# Reading a Helical Interface: A Minibinder Against an Anti-Sigma Factor Antagonist

The surface covered here is a mostly helical patch that mixes oily side chains with a few charged and polar ones. It belongs to an anti-sigma factor antagonist from a Rhodocyclaceae bacterium. The binder is a small helical protein of 71 residues. Every structure and every effect on binding described below is a model's estimate, plausible but never tested at the bench.

Target sequence: MNVSTSTRDTVATIRLQGRFDFSVHREFREAVKSAVSASAVREIEIDLSAVSYMDSSALGMLLLSRENAATERKTVVLVRPAENVRQVLEVANFHKLFTIR

Starting binder sequence: GPEDDEGLTDEEKKERLKLQILMKEFKIHYYRQYIKEAKENGDEEELKEAEKAMSQPIRKYRKLQKELENL

The predicted pose of the binder on its target:
């Protein structure tokens, strides 16, 4: 499991690779914290294109990232989930809370 | 609150409450794993932090369940 970040303009991108489960929670939390505190950043993209598996702990982490971003008036967008991950997000009703593109 | 539910049928209120409950369940599930990890590592500061962070979603979860029960 790998977490990497990049920033372009006002968009910070957190890229996740592999299994998105509790084991990554410290790395993910630190990536979110860095993006939220970066003054130029207005939008945080969580790139799910390389995520092969996602569980309920990951859903909790995504909800917390949205809450943390909101404290600094920043938005969280989920980008490029593969079909299996998109189905998990839809069953959990995450399309009602996040822009998913 | 009554302002949040203005104009909603009882069925629509139930669905909104169920969604809110589900979101609290995901957060609580995460914090329970965080607490488990902190105990395994013997990290008392992380344990206290996780327990404190979980308290508000648990209180909200219980309140929401009670509201749903009363519909």
């Amino acid at each position: 499991m790998n977490v990497s970040t990049s920033t372009r303009d006002t968009v910070a991108t957190i890229r996740l690779q592999g299994r998105f489960d509790f084991s990554v929670h410290r790395e993910f939390r630190e990536a979110v914290k860095s993006a939220v505190s970066a003054s130029a950043v207005r939008e945080i993209e969580i790139d799910l294109s390389a995520v092969s598996y996602m569980d309920s702990s990951a859903l909790g982490m995504l909800l917390l990232s949205r809450e943390n971003a909101a404290t600094e008036r920043k938005t969280v967008v989920l980008v490029r989930p593969a079909e299996n991950v998109r189905q998990v997000l839809e069953v959990a009703n995450f399309h009602k809370l996040f822009t998913i593109r | 609150g009554p302002e949040d539910d203005e104009g909603l049928t009882d069925e629509e209120k139930k669905e909104r409450l169920k969604l809110q409950i589900l979101m609290k369940e995901f957060k609580i599930h995460y914090y329970r794993q965080y607490i488990k990890e902190a105990k395994e590592n013997g990290d008392e500061e992380e344990l206290k932090e996780a327990e404190k962070a979980m308290s508000q979603p648990i209180r909200k979860y219980r309140k929401l369940q009670k509201e749903l029960e009363n519909l």

In the starting model, helix 1 of the binder does most of the work. Binder residues M23, F26, K27 and Y30 meet the target's oily residues, including L59, L63, L64 and F94. Further along, binder Y30, Q33, Y34 and E37 surround target F22 and H25. Charge pairs join binder K27 to target E67, and binder E37 and E46 (the latter on helix 2) to target R26. Each candidate below changes the running best, which at first is this design.

## 1. K27F

The mutation K27F, on helix 1, sharply lowers predicted affinity, so the running best stays. K27 lies along target L63 and L64 and forms a salt bridge with target E67. F27 still touches all three, but an uncharged ring cannot pair with E67, which probably explains much of the loss.

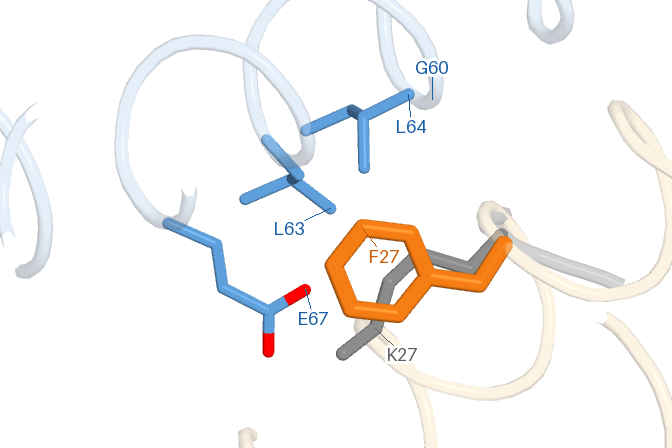
K27F, with the old side chain in gray, the new one in orange, and target residues G60, L63, L64 and E67 in blue. Only one of the repeated predictions is pictured each time, with dashes for its possible hydrogen bonds; the discussion ignores those that don't recur across predictions.

## 2. E37F

With E37F, the modelled interaction gets far weaker, and the running best is kept. E37 sits toward the far end of helix 1, where it contacts target F22, hydrogen-bonds to target H25 and forms a salt bridge with target R26. F37 keeps only the F22 contact. Losing the negative charge beside R26 is the likely cost.

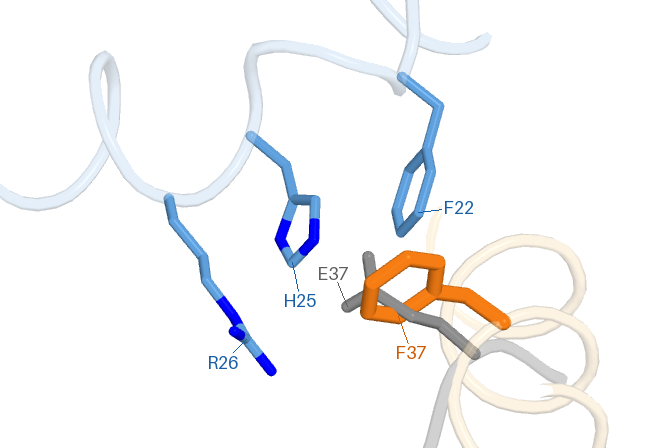
E37F beside target residues F22, H25 and R26.

## 3. F26L, H29T and Y31F

Together, F26L, H29T and Y31F leave predicted affinity about where it was, and the running best does not change. L26 keeps most of F26's oily contacts but loses target A92. T29 gives up H29's hydrogen bond to target S56, while F31 still meets target L64. Perhaps the retained oily contact offsets the losses, but the trio cannot show what each mutation does.

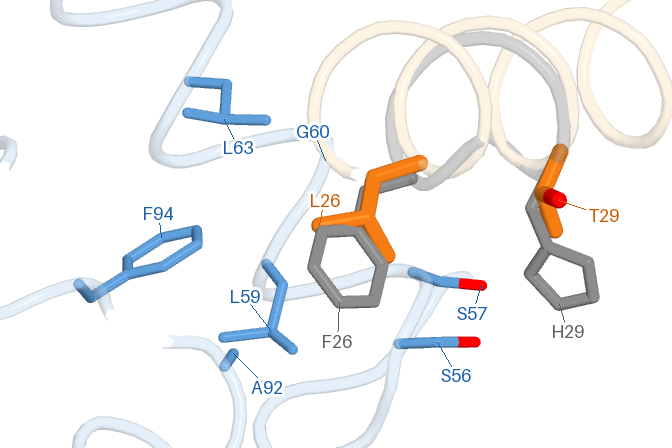
F26L and H29T, with target residues S56, S57, L59, G60, L63, A92 and F94.

## 4. H29Q, Q33N and E37K

The combination of H29Q, Q33N and E37K is predicted to bind much more weakly, and it is set aside. Q29 loses the hydrogen bond to target S56. N33 keeps the one to target S57 but no longer reaches target F22. K37 puts a positive charge near target R26, where E37 had formed a salt bridge. Repulsion there is a plausible contributor, though the three effects cannot be separated.

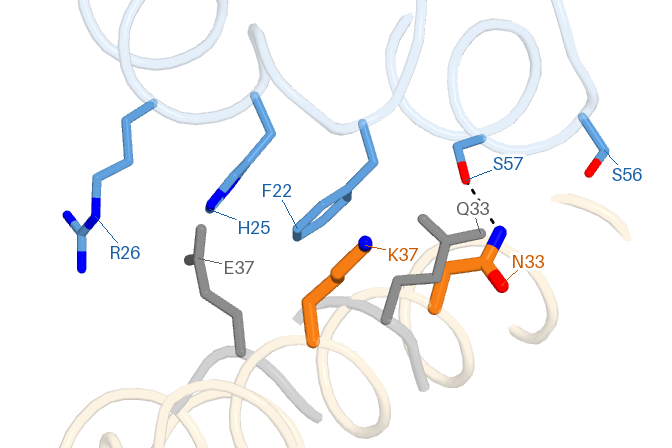
E37K and Q33N near target residues F22, H25, R26, S56 and S57.

## 5. M23L, Y30W and E37D

Made together, M23L, Y30W and E37D greatly diminish predicted binding, so the running best carries on. The model no longer places this binder reliably, and no new contacts can be read. Before the change, M23 touched target L63, F94 and L97, Y30 met target F22, H25, M61 and L64, and E37 paired with R26. Each replacement looks mild on paper, and nothing here shows which one does the harm.

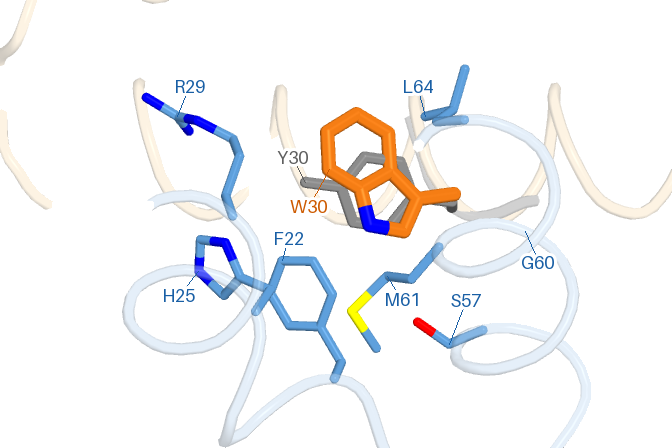
Y30W, with target residues F22, H25, R29, S57, G60, M61 and L64.

## 6. F26M, K27Y and E46Q

For F26M, K27Y and E46Q combined, predicted affinity falls steeply, and the running best remains. M26 loses target S56 and A92. Y27 replaces the salt bridge to target E67 with a hydrogen bond, and Q46, on helix 2, does the same at target R26. Trading charge pairs for neutral contacts may weaken the interface, but the change at 26 could matter too.

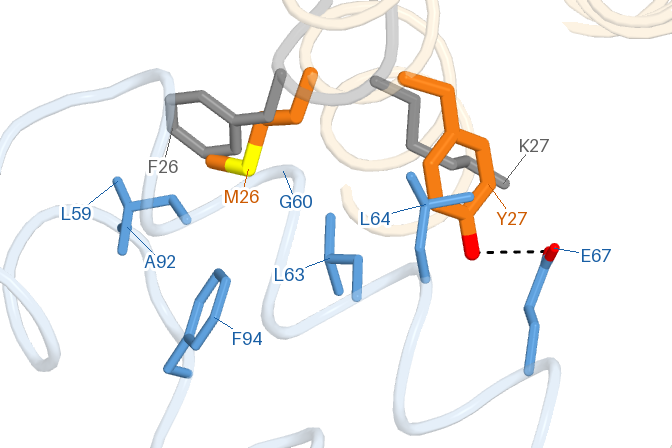
F26M and K27Y, with target residues L59, G60, L63, L64, E67, A92 and F94.

## 7. Y30L

Y30L, a single mutation in the middle of helix 1, causes a large drop in predicted affinity and is not carried forward. L30 still contacts target F22, M61 and L64 and adds G60, but it loses both the contact and the hydrogen bond to target H25. Oily contact alone therefore seems not to replace tyrosine's mix of ring and hydroxyl.

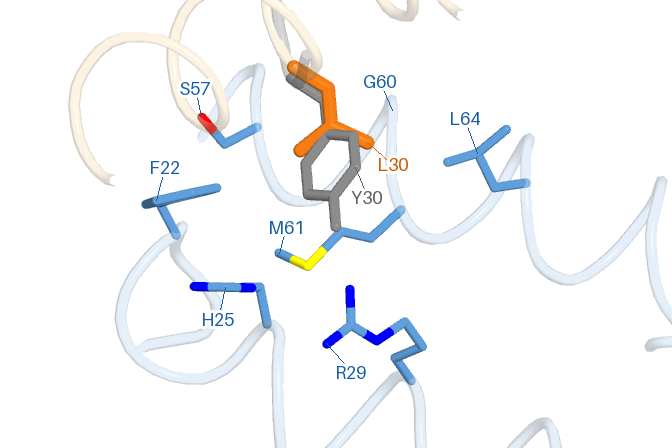
Y30L, with target residues F22, H25, R29, S57, G60, M61 and L64.

## 8. N41E

N41E makes almost no difference to the modelled interaction, and the running best stays as it is. N41, near the end of helix 1, hardly meets target R26, whereas E41 forms a salt bridge with it. Since binder E37 and E46 already pair with R26, a third negative partner may add little.

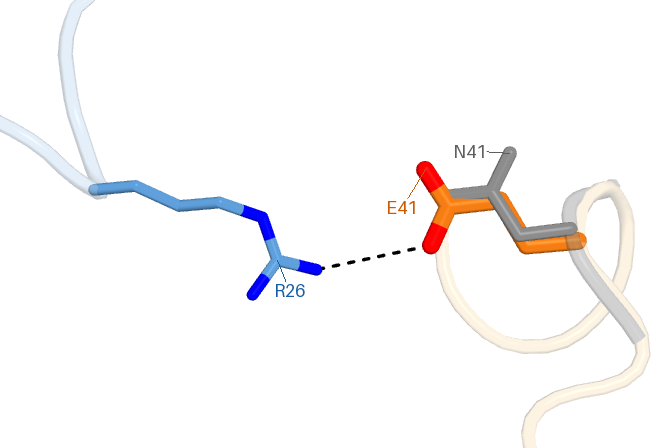
N41E beside target residue R26.

## 9. Y30E

Y30E is predicted to bind far more weakly, so Y30 is retained. The model gives no dependable placement for this variant, so its contacts cannot be compared. A charged side chain is a poor match for the oily target residues M61, L64 and F22 that Y30 touches, which may be why the placement fails.

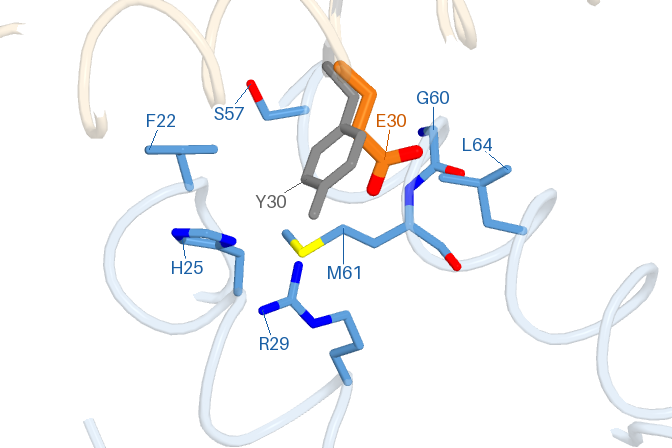
Y30E laid onto the earlier design's pose, with target residues F22, H25, R29, S57, G60, M61 and L64.

## 10. Q33L

Q33L increases predicted affinity and becomes the new running best. Q33 touches target F22 and hydrogen-bonds to target S57; L33 keeps F22 and gives up the hydrogen bond. An oily side chain suits the aromatic F22, and that match may outweigh the lost polar contact.

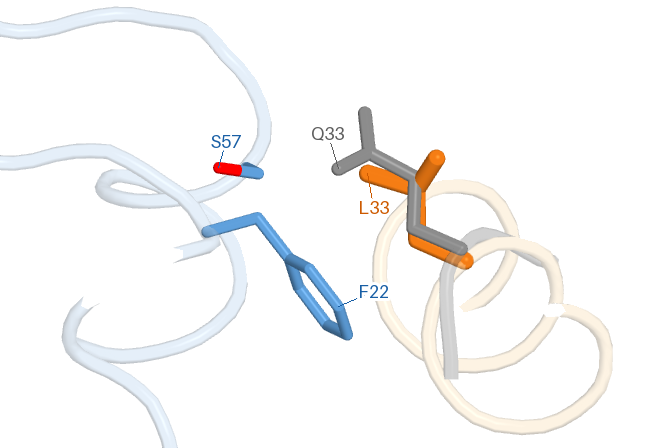
Q33L, with target residues F22 and S57.

## 11. L22Q, Y31W and K36A

As a set, L22Q, Y31W and K36A are predicted to boost binding, and the running best now carries all three alongside L33. Q22 exchanges an oily contact with target A92 for a hydrogen bond to target N93. W31 offers a larger ring to target L64, and position 36 has no steady target contact before or after. The first two changes are reasonable sources of the gain, but the set does not divide the credit.

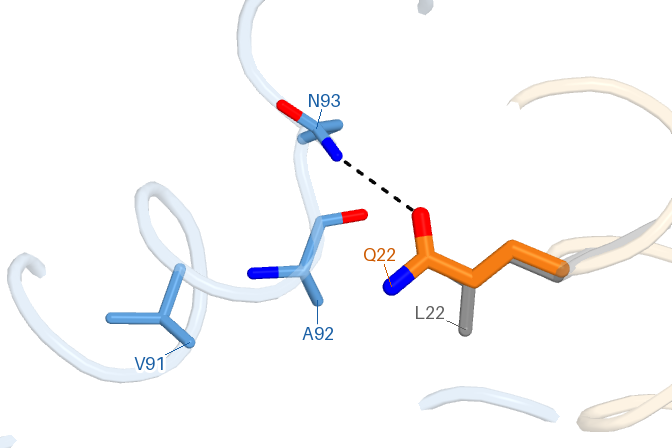
L22Q, with target residues V91, A92 and N93.

## 12. M23A, F26V and Y34L

Adding M23A, F26V and Y34L makes the modelled interaction much weaker, and the running best holds. A23 loses nearly all of M23's contacts with target L63, N93, F94 and L97. V26 no longer reaches A92 or F94, and L34 drops Y34's hydrogen bond to target R29. Smaller side chains probably leave the oily surface less well covered, though the shares are unknown.

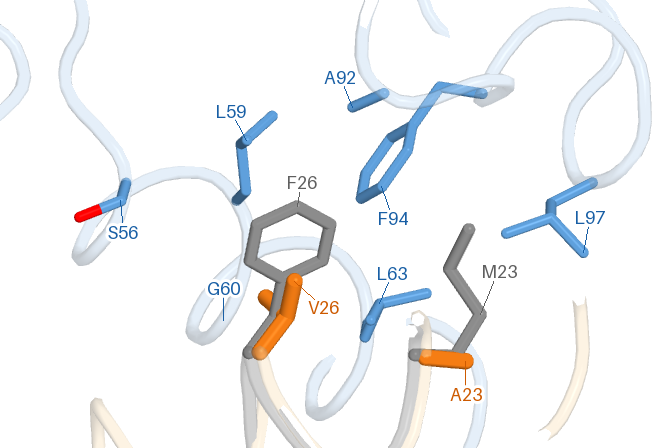
F26V and M23A, with target residues S56, L59, G60, L63, A92, F94 and L97.

## 13. L19Q, Q22F and Y34I

L19Q, Q22F and Y34I jointly bring a large decrease in predicted affinity, so none is kept. Q19 loses target K96. F22 returns to touching target A92 but gives up the hydrogen bond to N93. I34 still meets target F22 and H25 without the hydrogen bond to R29. Lost polar pairing is a plausible factor, shared among the three in unknown proportion.

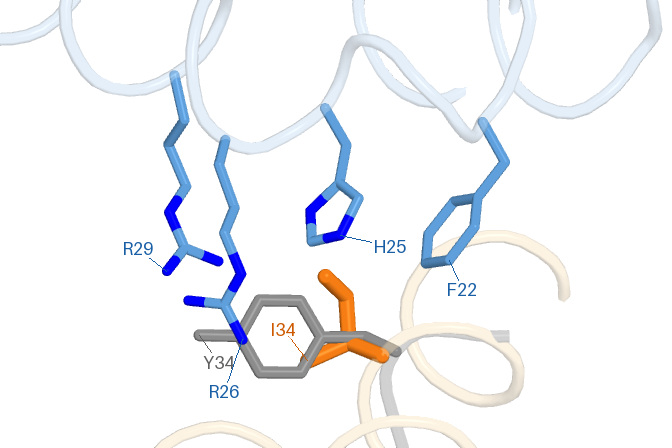
Y34I, with target residues F22, H25, R26 and R29.

## 14. K27R, L33F and E46A

K27R, L33F and E46A together are predicted to weaken binding severely, and the running best is unchanged. R27 keeps the salt bridge to target E67 but loses target L64. F33 touches both F22 and S57, while A46 abandons the salt bridge to target R26. That lost charge pair is one likely cost, but the bulkier residues at 27 and 33 may also contribute.

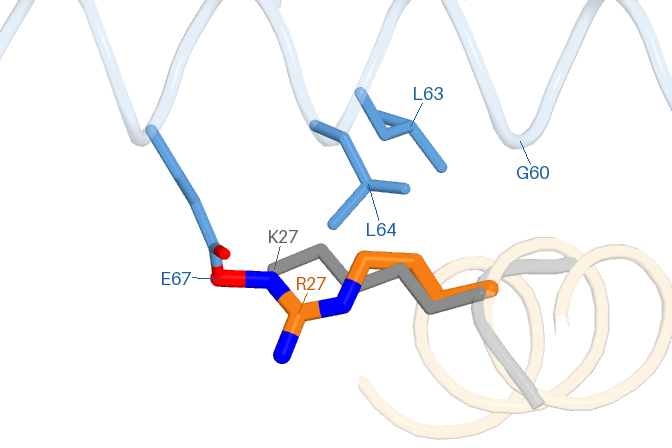
K27R, with target residues G60, L63, L64 and E67.

## 15. E69A

E69A barely shifts predicted affinity, and the running best keeps E69. This residue lies near the end of helix 2 and has no steady contact with the target, either as glutamate or as alanine. A neutral result fits a position away from the interface.

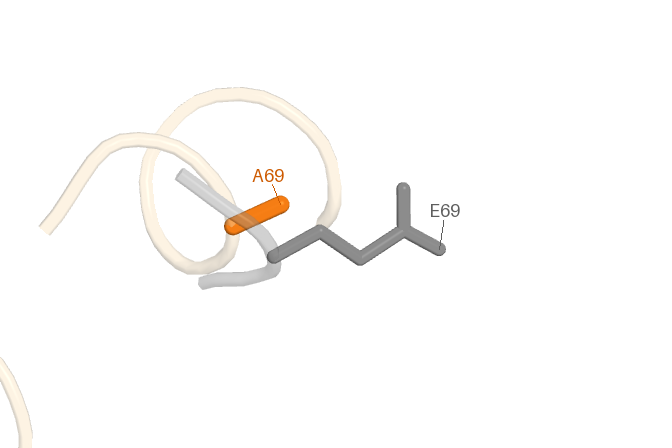
E69A, where no target residue is close enough to be drawn.

## 16. E37R

E37R is predicted to bind more weakly, a clear loss, and the running best stays. R37 keeps contact with target F22 but loses H25 and the salt bridge to R26. Placing one positive charge near another probably costs binding.

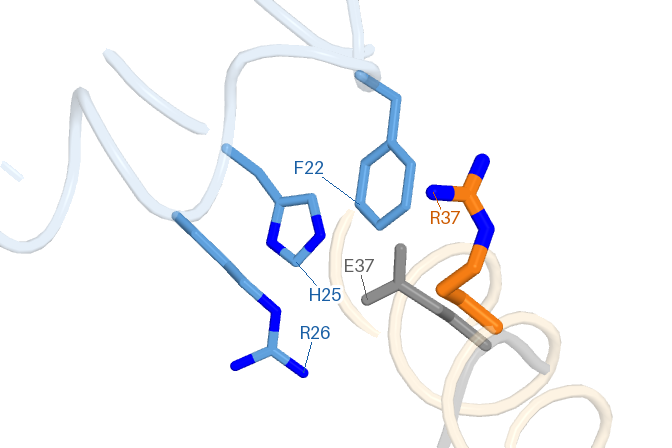
E37R, with target residues F22, H25 and R26.

## The overall best

The best design is the one reached with candidate 11. It differs from the start by Q33L, L22Q, Y31W and K36A, and its predicted affinity is higher.

Final binder sequence: GPEDDEGLTDEEKKERLKLQIQMKEFKIHYWRLYIAEAKENGDEEELKEAEKAMSQPIRKYRKLQKELENL

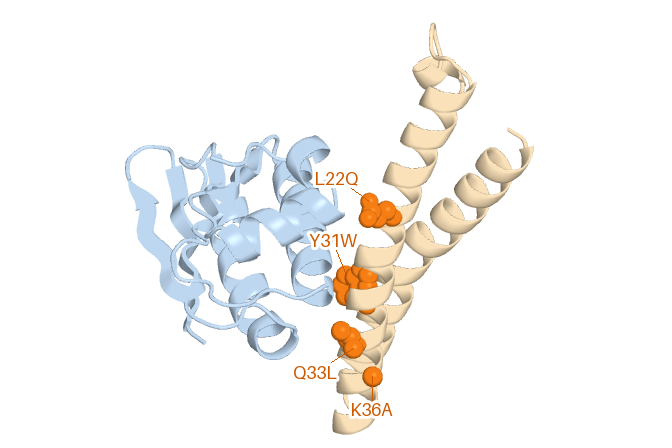
The whole final complex, with the target in pale blue, the binder in pale orange, and the side chains that differ from the start as orange spheres.

## What this target wants from a binder

The predictions favor one helix that pairs oily contact with well-placed charge. Position 37 calls for glutamate facing target R26: phenylalanine and arginine each lose affinity alone, and the sets containing lysine or aspartate fare badly too. Position 27 favors lysine, which meets both L63 and L64 and the charge of E67. Phenylalanine fails there alone; tyrosine and arginine appear only in losing sets.

Position 30 favors tyrosine, since leucine and glutamate each cost a great deal. Position 33 favors leucine against F22. At 26, a large oily side chain looks sensible: leucine is tolerated in one set, while methionine and valine occur in sets that lose. Keeping M23, Y34 and E46 is prudent, though their replacements were never tested alone. Q22 and W31 come with a gain that remains shared.

What to avoid is a positive charge near R26, an uncharged residue opposite E67, or the loss of tyrosine at 30. An additional salt bridge to the already paired R26 is not expected to help much.